# Tuning a minibinder against bacterial lipoyl synthase

Target, bacterial lipoyl synthase: MNSLRVSQILSQLGATTVCQHAQCPNIARCFLEGQATFMILGSTCTRQCRFCAVYKSDARPLSVDMDEPSRIREAVRLMNLSYVVITSVTRDDLPDAGSLSFVRTIEAVRSLSKDIKIEVLIPDFQGKALSLKRVLDAGPDVLAHNLETVERLYKDVRPQANYRLSLRLLSQVKEGNLKILTKSSLMLGLGETREELIAALQDLQKCGCDILTLGQYLAPSKNHYPVQEFISREQFKEYEEIAYDLGFKSVMSGPLVRSSYRAQEAYNNSINPNFQIPNPKQIPISKF

Starting binder: MGFEEEKKQMLKWLRALFKELKRLYHRLKRKWDKGTATRGEVEKFEDRYYEQDQLLQYFEKMYGKHPEVDKMKEILKEYKEFLKELQ

Backbone model:
Amino acid sequence: MNSLRVSQILSQLGATTVCQHAQCPNIARCFLEGQATFMILGSTCTRQCRFCAVYKSDARPLSVDMDEPSRIREAVRLMNLSYVVITSVTRDDLPDAGSLSFVRTIEAVRSLSKDIKIEVLIPDFQGKALSLKRVLDAGPDVLAHNLETVERLYKDVRPQANYRLSLRLLSQVKEGNLKILTKSSLMLGLGETREELIAALQDLQKCGCDILTLGQYLAPSKNHYPVQEFISREQFKEYEEIAYDLGFKSVMSGPLVRSSYRAQEAYNNSINPNFQIPNPKQIPISKF
Amino acid sequence: MGFEEEKKQMLKWLRALFKELKRLYHRLKRKWDKGTATRGEVEKFEDRYYEQDQLLQYFEKMYGKHPEVDKMKEILKEYKEFLKELQ
């Protein structure tokens, strides 16, 4: 399925994918492999993260659209997807921080087929335990929450977020449901040191995080936090090796990697490393 | 991923972004000439220009000079001049 046909389907249904908005280089490969990432709860984020490509406006976030889960279900059906990632902007304005919309969307997709794997990429829900519990009870296969950067840089990059809260959220997933794989991502080149990155990986491993992605930060505009460093291929390879040595089950580390990058492959590697199915287009590291 | 395969994937990314940037440029230039361009459209074009330029710099840092990248950089000079006009 090519990007034009996907665009037509999504436009007709009023569904939004992250890859189309970000002009992701992997869009054709993701759809060919039966994967897509859907954004729910609108496009207006309630936080002012300096790295995020999400459009900011003066308008208040829209009310919850109760038809959105069914539109996503229909998009998943028409696109014949086997792996679905659901994410949202941060909705601190909502009493549940958006958790019910995640639940409704998980349930809608589950109604199509139990064979479809579902990953959710959630905000921190302001640490609201009930919000996390609702999503866990809905039973996604993977729950992702991005750490994004090292602790020192949070005040400059994510001033409305909390490094320790994000780690606690990931730990709570494991306390609540051991069947759910956890996933986190960091963007590199924001000014972190090697030692700070290794410390963040250790913090994630202590939380029981299963899947790690590391990619290059690229600023979405001149008004976003500037790129401080372009990370070399050798550095990405080194960090990948360190992460595996620490005990992560699946690591994607490289200049093309994004948080939803090859999510189905990362999931498969995490549950059965001996039957890893390499992406034919990216052979060299696919054996693990 | 091997060096040559990674380079090819990065070129695919550059091409995809560049195709969209060209489409935005031509649409915005027509609207600007008619007096119907909006500030949001100008900002979108500026953001895509910045993103393209940044990725070209990243490509050269990682993989060195490339004729296709050089051609994109020449066209971006025109887009940069258009951005100055839009101020």

Nothing here has been tested at the bench: all structures and effects on binding are computed predictions.

## 1. Position 57

What does arginine in place of Gln57 do in the binder's second helix?

Prediction: Binding is essentially unchanged, so the starting design remains the incumbent, the best so far. Glutamine rests against the target's Phe230, whereas arginine only grazes it, and the binder's Trp13 loses contact with the target's Arg258. Neither contact appears critical.

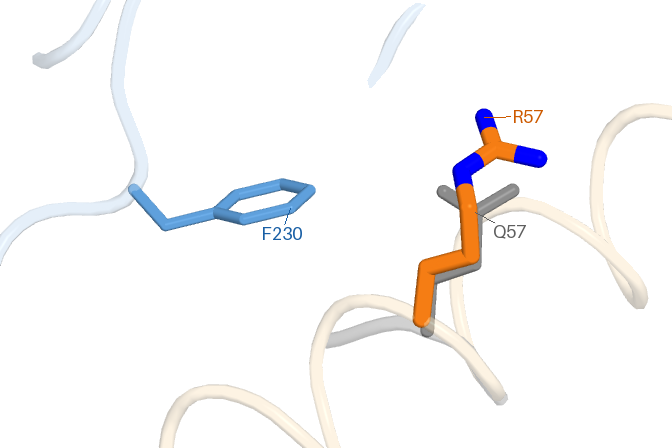
Arginine in place of Gln57 near the target's Phe230, with the old side chain gray, the new one orange and target residues blue. Only one of the repeated predictions is pictured each time, with dashes for its possible hydrogen bonds; the description keeps to bonds found in a majority of the models.

## 2. Positions 12 and 50

How does a variant fare with glutamate in place of Lys12 in the first helix and phenylalanine in place of Tyr50 in the second?

Prediction: Binding is stronger, and this variant becomes the incumbent. Neither residue at position 12 makes lasting contact with the target. Phe50 lies against the same target loop residues as tyrosine (Ala219, Ser221 and Lys222), and the binder's Glu51 gains contact with that loop's Pro220. A ring without a hydroxyl may be easier to bury here, but the mutations arrive together, so neither can take sole credit.

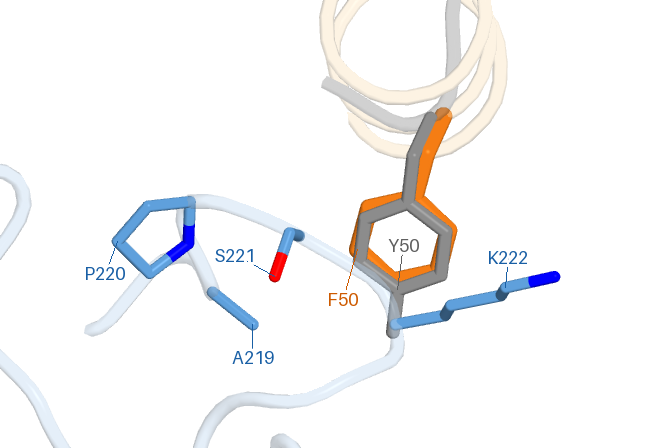
Phenylalanine in place of Tyr50, with the target's Ala219, Pro220, Ser221 and Lys222.

## 3. Position 63

What follows from glutamate in place of Tyr63 in the second helix?

Prediction: The variant binds about as well as the incumbent, which stays. Tyrosine only brushes the target's Arg233 and Pro255, while glutamate forms a salt bridge with that arginine. The cost of drawing charged groups away from water may offset their attraction.

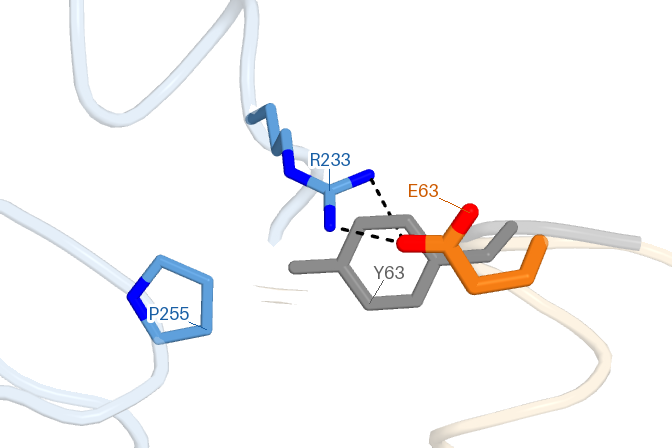
Glutamate in place of Tyr63, with the target's Arg233 and Pro255.

## 4. Position 9

How does glutamate in place of Gln9, in the first helix, affect binding?

Prediction: There is no clear change, and Gln9 is kept. Glutamate preserves the contact with the target's Leu256, adding salt bridges to its Arg29 and Arg262 and a hydrogen bond to its Tyr261. The binder's Glu5 also pairs with the target's Arg262. Extra polar contacts need not mean stronger predicted binding.

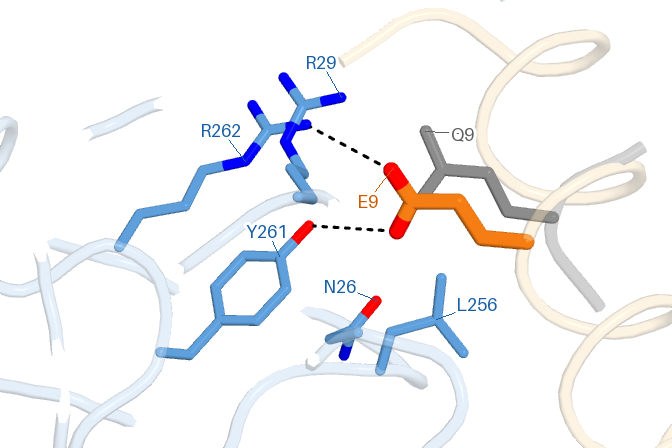
Glutamate in place of Gln9, with the target's Arg29, Leu256, Tyr261 and Arg262.

## 5. Position 57

What happens with glutamate in place of Gln57 in the second helix?

Prediction: Binding holds level, so the incumbent stands. Both side chains, similar in shape, lean on the target's Phe230, although the binder's Gln54 loses its packing against the target's Ala219. With neutral, positive and negative residues faring alike, charge seems unimportant at position 57.

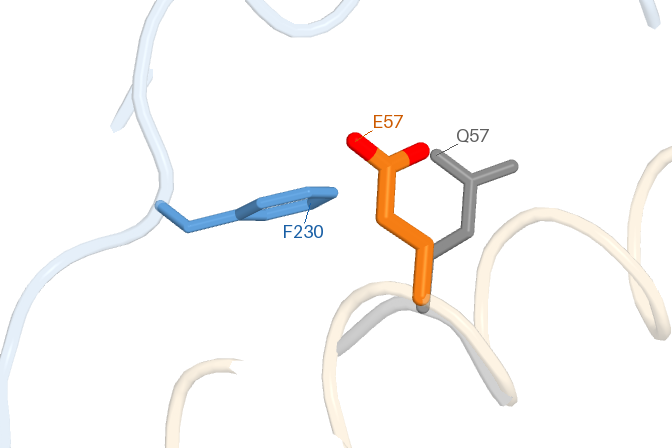
Glutamate in place of Gln57 beside the target's Phe230.

## 6. Position 58

What is the effect of isoleucine in place of Tyr58 in the second helix?

Prediction: Binding is far weaker, and the mutation is dropped. Tyrosine nestles against the target's Gln216, Phe230 and Pro255. Isoleucine only skims the target's Leu218, and the binder sits in a different pose. A shorter, branched side chain probably cannot replace the broad ring that helps seat this helix.

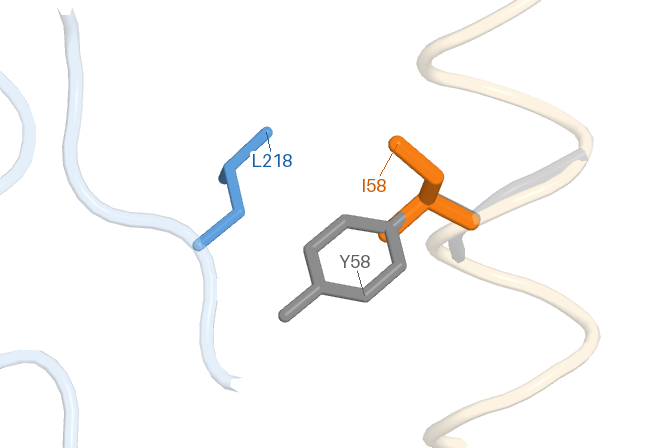
Isoleucine in place of Tyr58 near the target's Leu218, with the old binder overlaid on the new pose.

## 7. Position 62

How does the design respond to leucine in place of Met62 in the second helix?

Prediction: Much stronger binding makes this variant the incumbent. Methionine touches the target's Ser232, Arg233 and Pro255, and leucine keeps the serine and proline contacts. A helical turn away, the binder's Tyr58 gains hydrogen bonds to the target's Gln216 and Ile231 backbone. Leucine is less flexible than methionine and may let this stretch of helix fit more snugly.

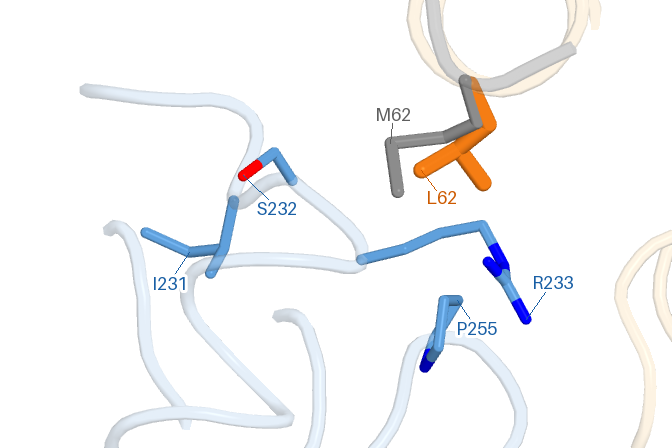
Leucine in place of Met62, with the target's Ile231, Ser232, Arg233 and Pro255.

## 8. Position 3

What comes of isoleucine in place of Phe3 in the first helix?

Prediction: Binding is much the same, and Phe3 stays. Either side chain lies against the target's Arg233, suggesting that a nonpolar surface is enough here, with or without a ring.

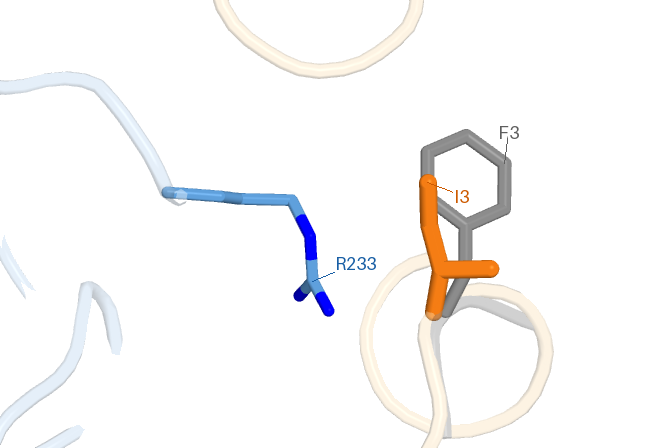
Isoleucine in place of Phe3 beside the target's Arg233.

## 9. Position 48

What does lysine in place of Arg48 do in the second helix?

Prediction: The mutation makes little difference to binding and is not retained. Both residues are positively charged and scarcely reach the target's Gln23, so the interface hardly changes.

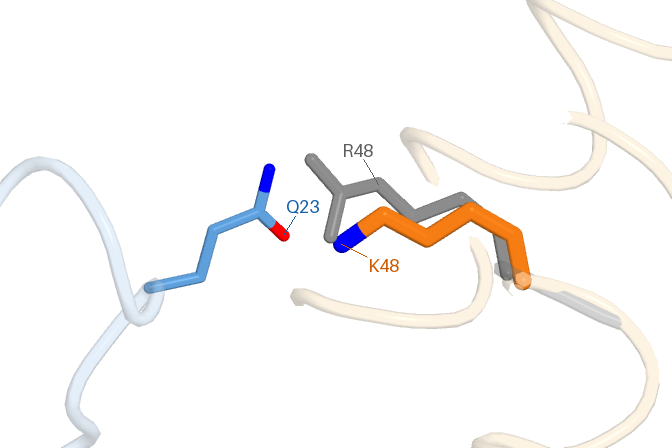
Lysine in place of Arg48 near the target's Gln23.

## 10. Position 61

How does phenylalanine in place of Lys61 fare in the second helix?

Prediction: This variant binds more strongly and takes over as the incumbent. Lysine contacts only the target's Phe230, while phenylalanine also reaches Ile231 and Ser232 in the same target loop. The flat, uncharged ring probably covers this surface better than a flexible, charged chain.

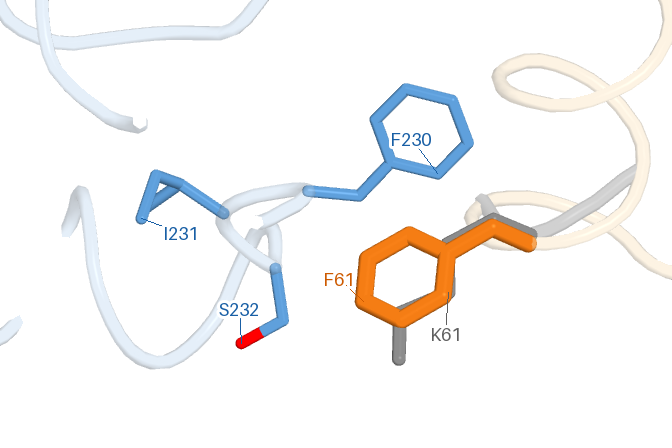
Phenylalanine in place of Lys61, with the target's Phe230, Ile231 and Ser232.

## 11. Positions 46 and 48

What if the second helix carries both glutamine in place of Glu46 and lysine in place of Arg48?

Prediction: Binding stays about where it was, and neither mutation is carried forward. Glutamine gives up Glu46's packing and salt bridge with the target's Lys222, while Lys48 turns a glancing contact with the target's Gln23 into a hydrogen bond. Elsewhere, the binder's Glu5 pairs with the target's Arg29, and the binder's Glu51 leaves the target's Pro220. These changes may cancel, or each may matter little.

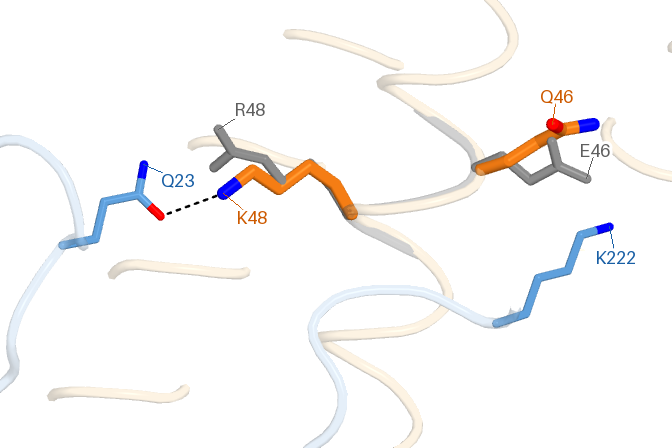
Glutamine in place of Glu46 and lysine in place of Arg48, with the target's Gln23 and Lys222.

## 12. Position 1

What happens with aspartate in place of Met1, in the binder's opening loop?

Prediction: Binding is comparable, leaving the incumbent as it is. Methionine touches the target's Leu256, whereas aspartate finds no stable partner, so this terminal hydrophobic contact looks dispensable.

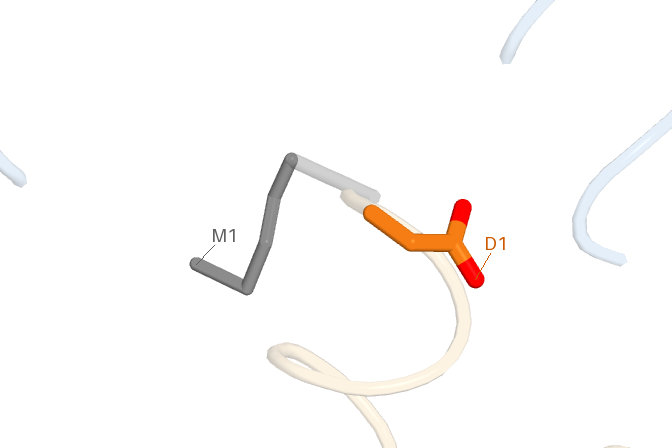
Aspartate in place of Met1, with the old binder overlaid on the new pose.

## 13. Position 51

How does lysine in place of Glu51, a charge reversal in the second helix, play out?

Prediction: No appreciable shift in binding results, and Glu51 remains. Both side chains rest on the target's Pro220, a contact that needs no particular charge. The salt bridge between the binder's Glu46 and the target's Lys222 disappears, again without evident cost.

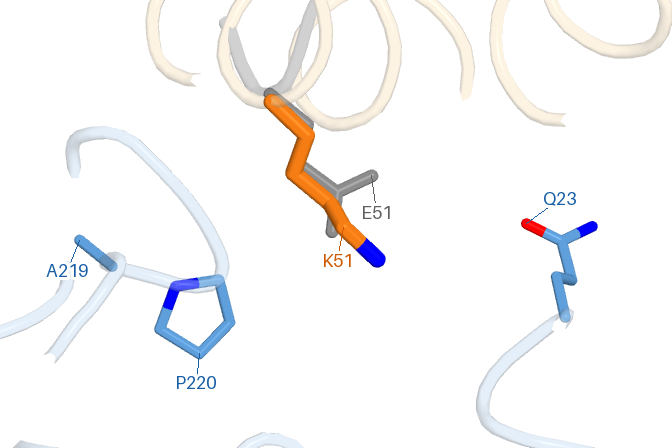
Lysine in place of Glu51, with the target's Gln23, Ala219 and Pro220.

## 14. Position 58

What is the effect of phenylalanine in place of Tyr58 in the second helix?

Prediction: The two bind about equally, so tyrosine is kept. Phenylalanine gives up the hydrogen bonds to the target's Gln216 and Ile231 backbone, but still fits against its Gln216, Phe230 and Pro255 and adds its Leu218. The binder's Leu62 loses contact with the target's Ser232. Set beside the isoleucine variant, this suggests that the ring matters more than the hydroxyl.

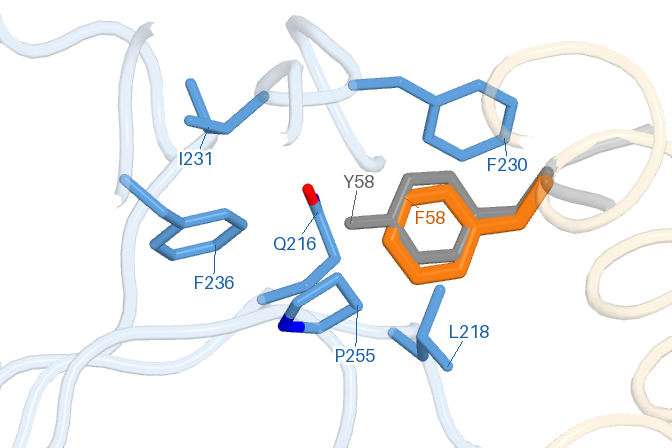
Phenylalanine in place of Tyr58, with the target's Gln216, Leu218, Phe230, Ile231 and Pro255.

## What the predictions favor

The best design carries glutamate in place of Lys12, phenylalanine in place of both Tyr50 and Lys61, and leucine in place of Met62. Its predicted binding is far stronger than the starting binder's, and its interface is modelled with confidence.

Final binder: MGFEEEKKQMLEWLRALFKELKRLYHRLKRKWDKGTATRGEVEKFEDRYFEQDQLLQYFEFLYGKHPEVDKMKEILKEYKEFLKELQ

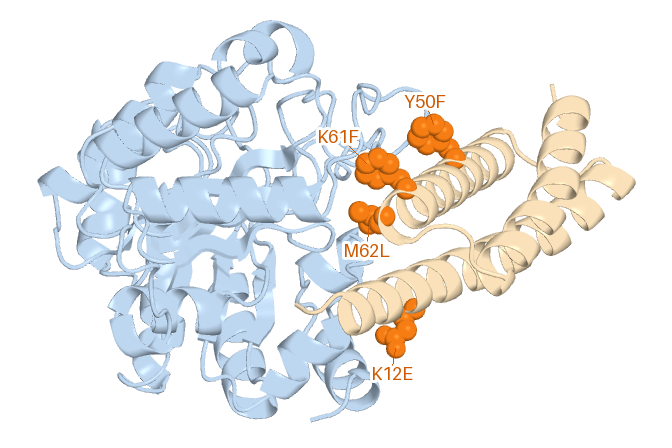
The final complex, with the target pale blue, the binder pale orange and the mutated side chains as orange spheres.

Above all, the predictions favor well-fitted, largely nonpolar side chains against the target's Phe230, Ile231, Ser232 and Pro255: an aromatic ring at binder position 58, phenylalanine at 61 and leucine at 62. Against the target loop from Ala219 to Lys222 they favor the binder's Phe50, though it is introduced only together with Glu12.

In the final model, the binder's Met10 and Trp13 also cover the target's Leu256, the binder's Glu6 pairs with the target's Arg233, and the binder's Gln54 hydrogen-bonds to the target's Ala219 backbone. No variant mutates these positions, so their importance remains open.

The mutation to avoid is isoleucine at position 58, and by inference other losses of that ring. Adding salt bridges or swapping charges at positions 9, 51, 57 and 63 brings no clear predicted gain, so this site appears to reward shape and packing more than extra charge pairs.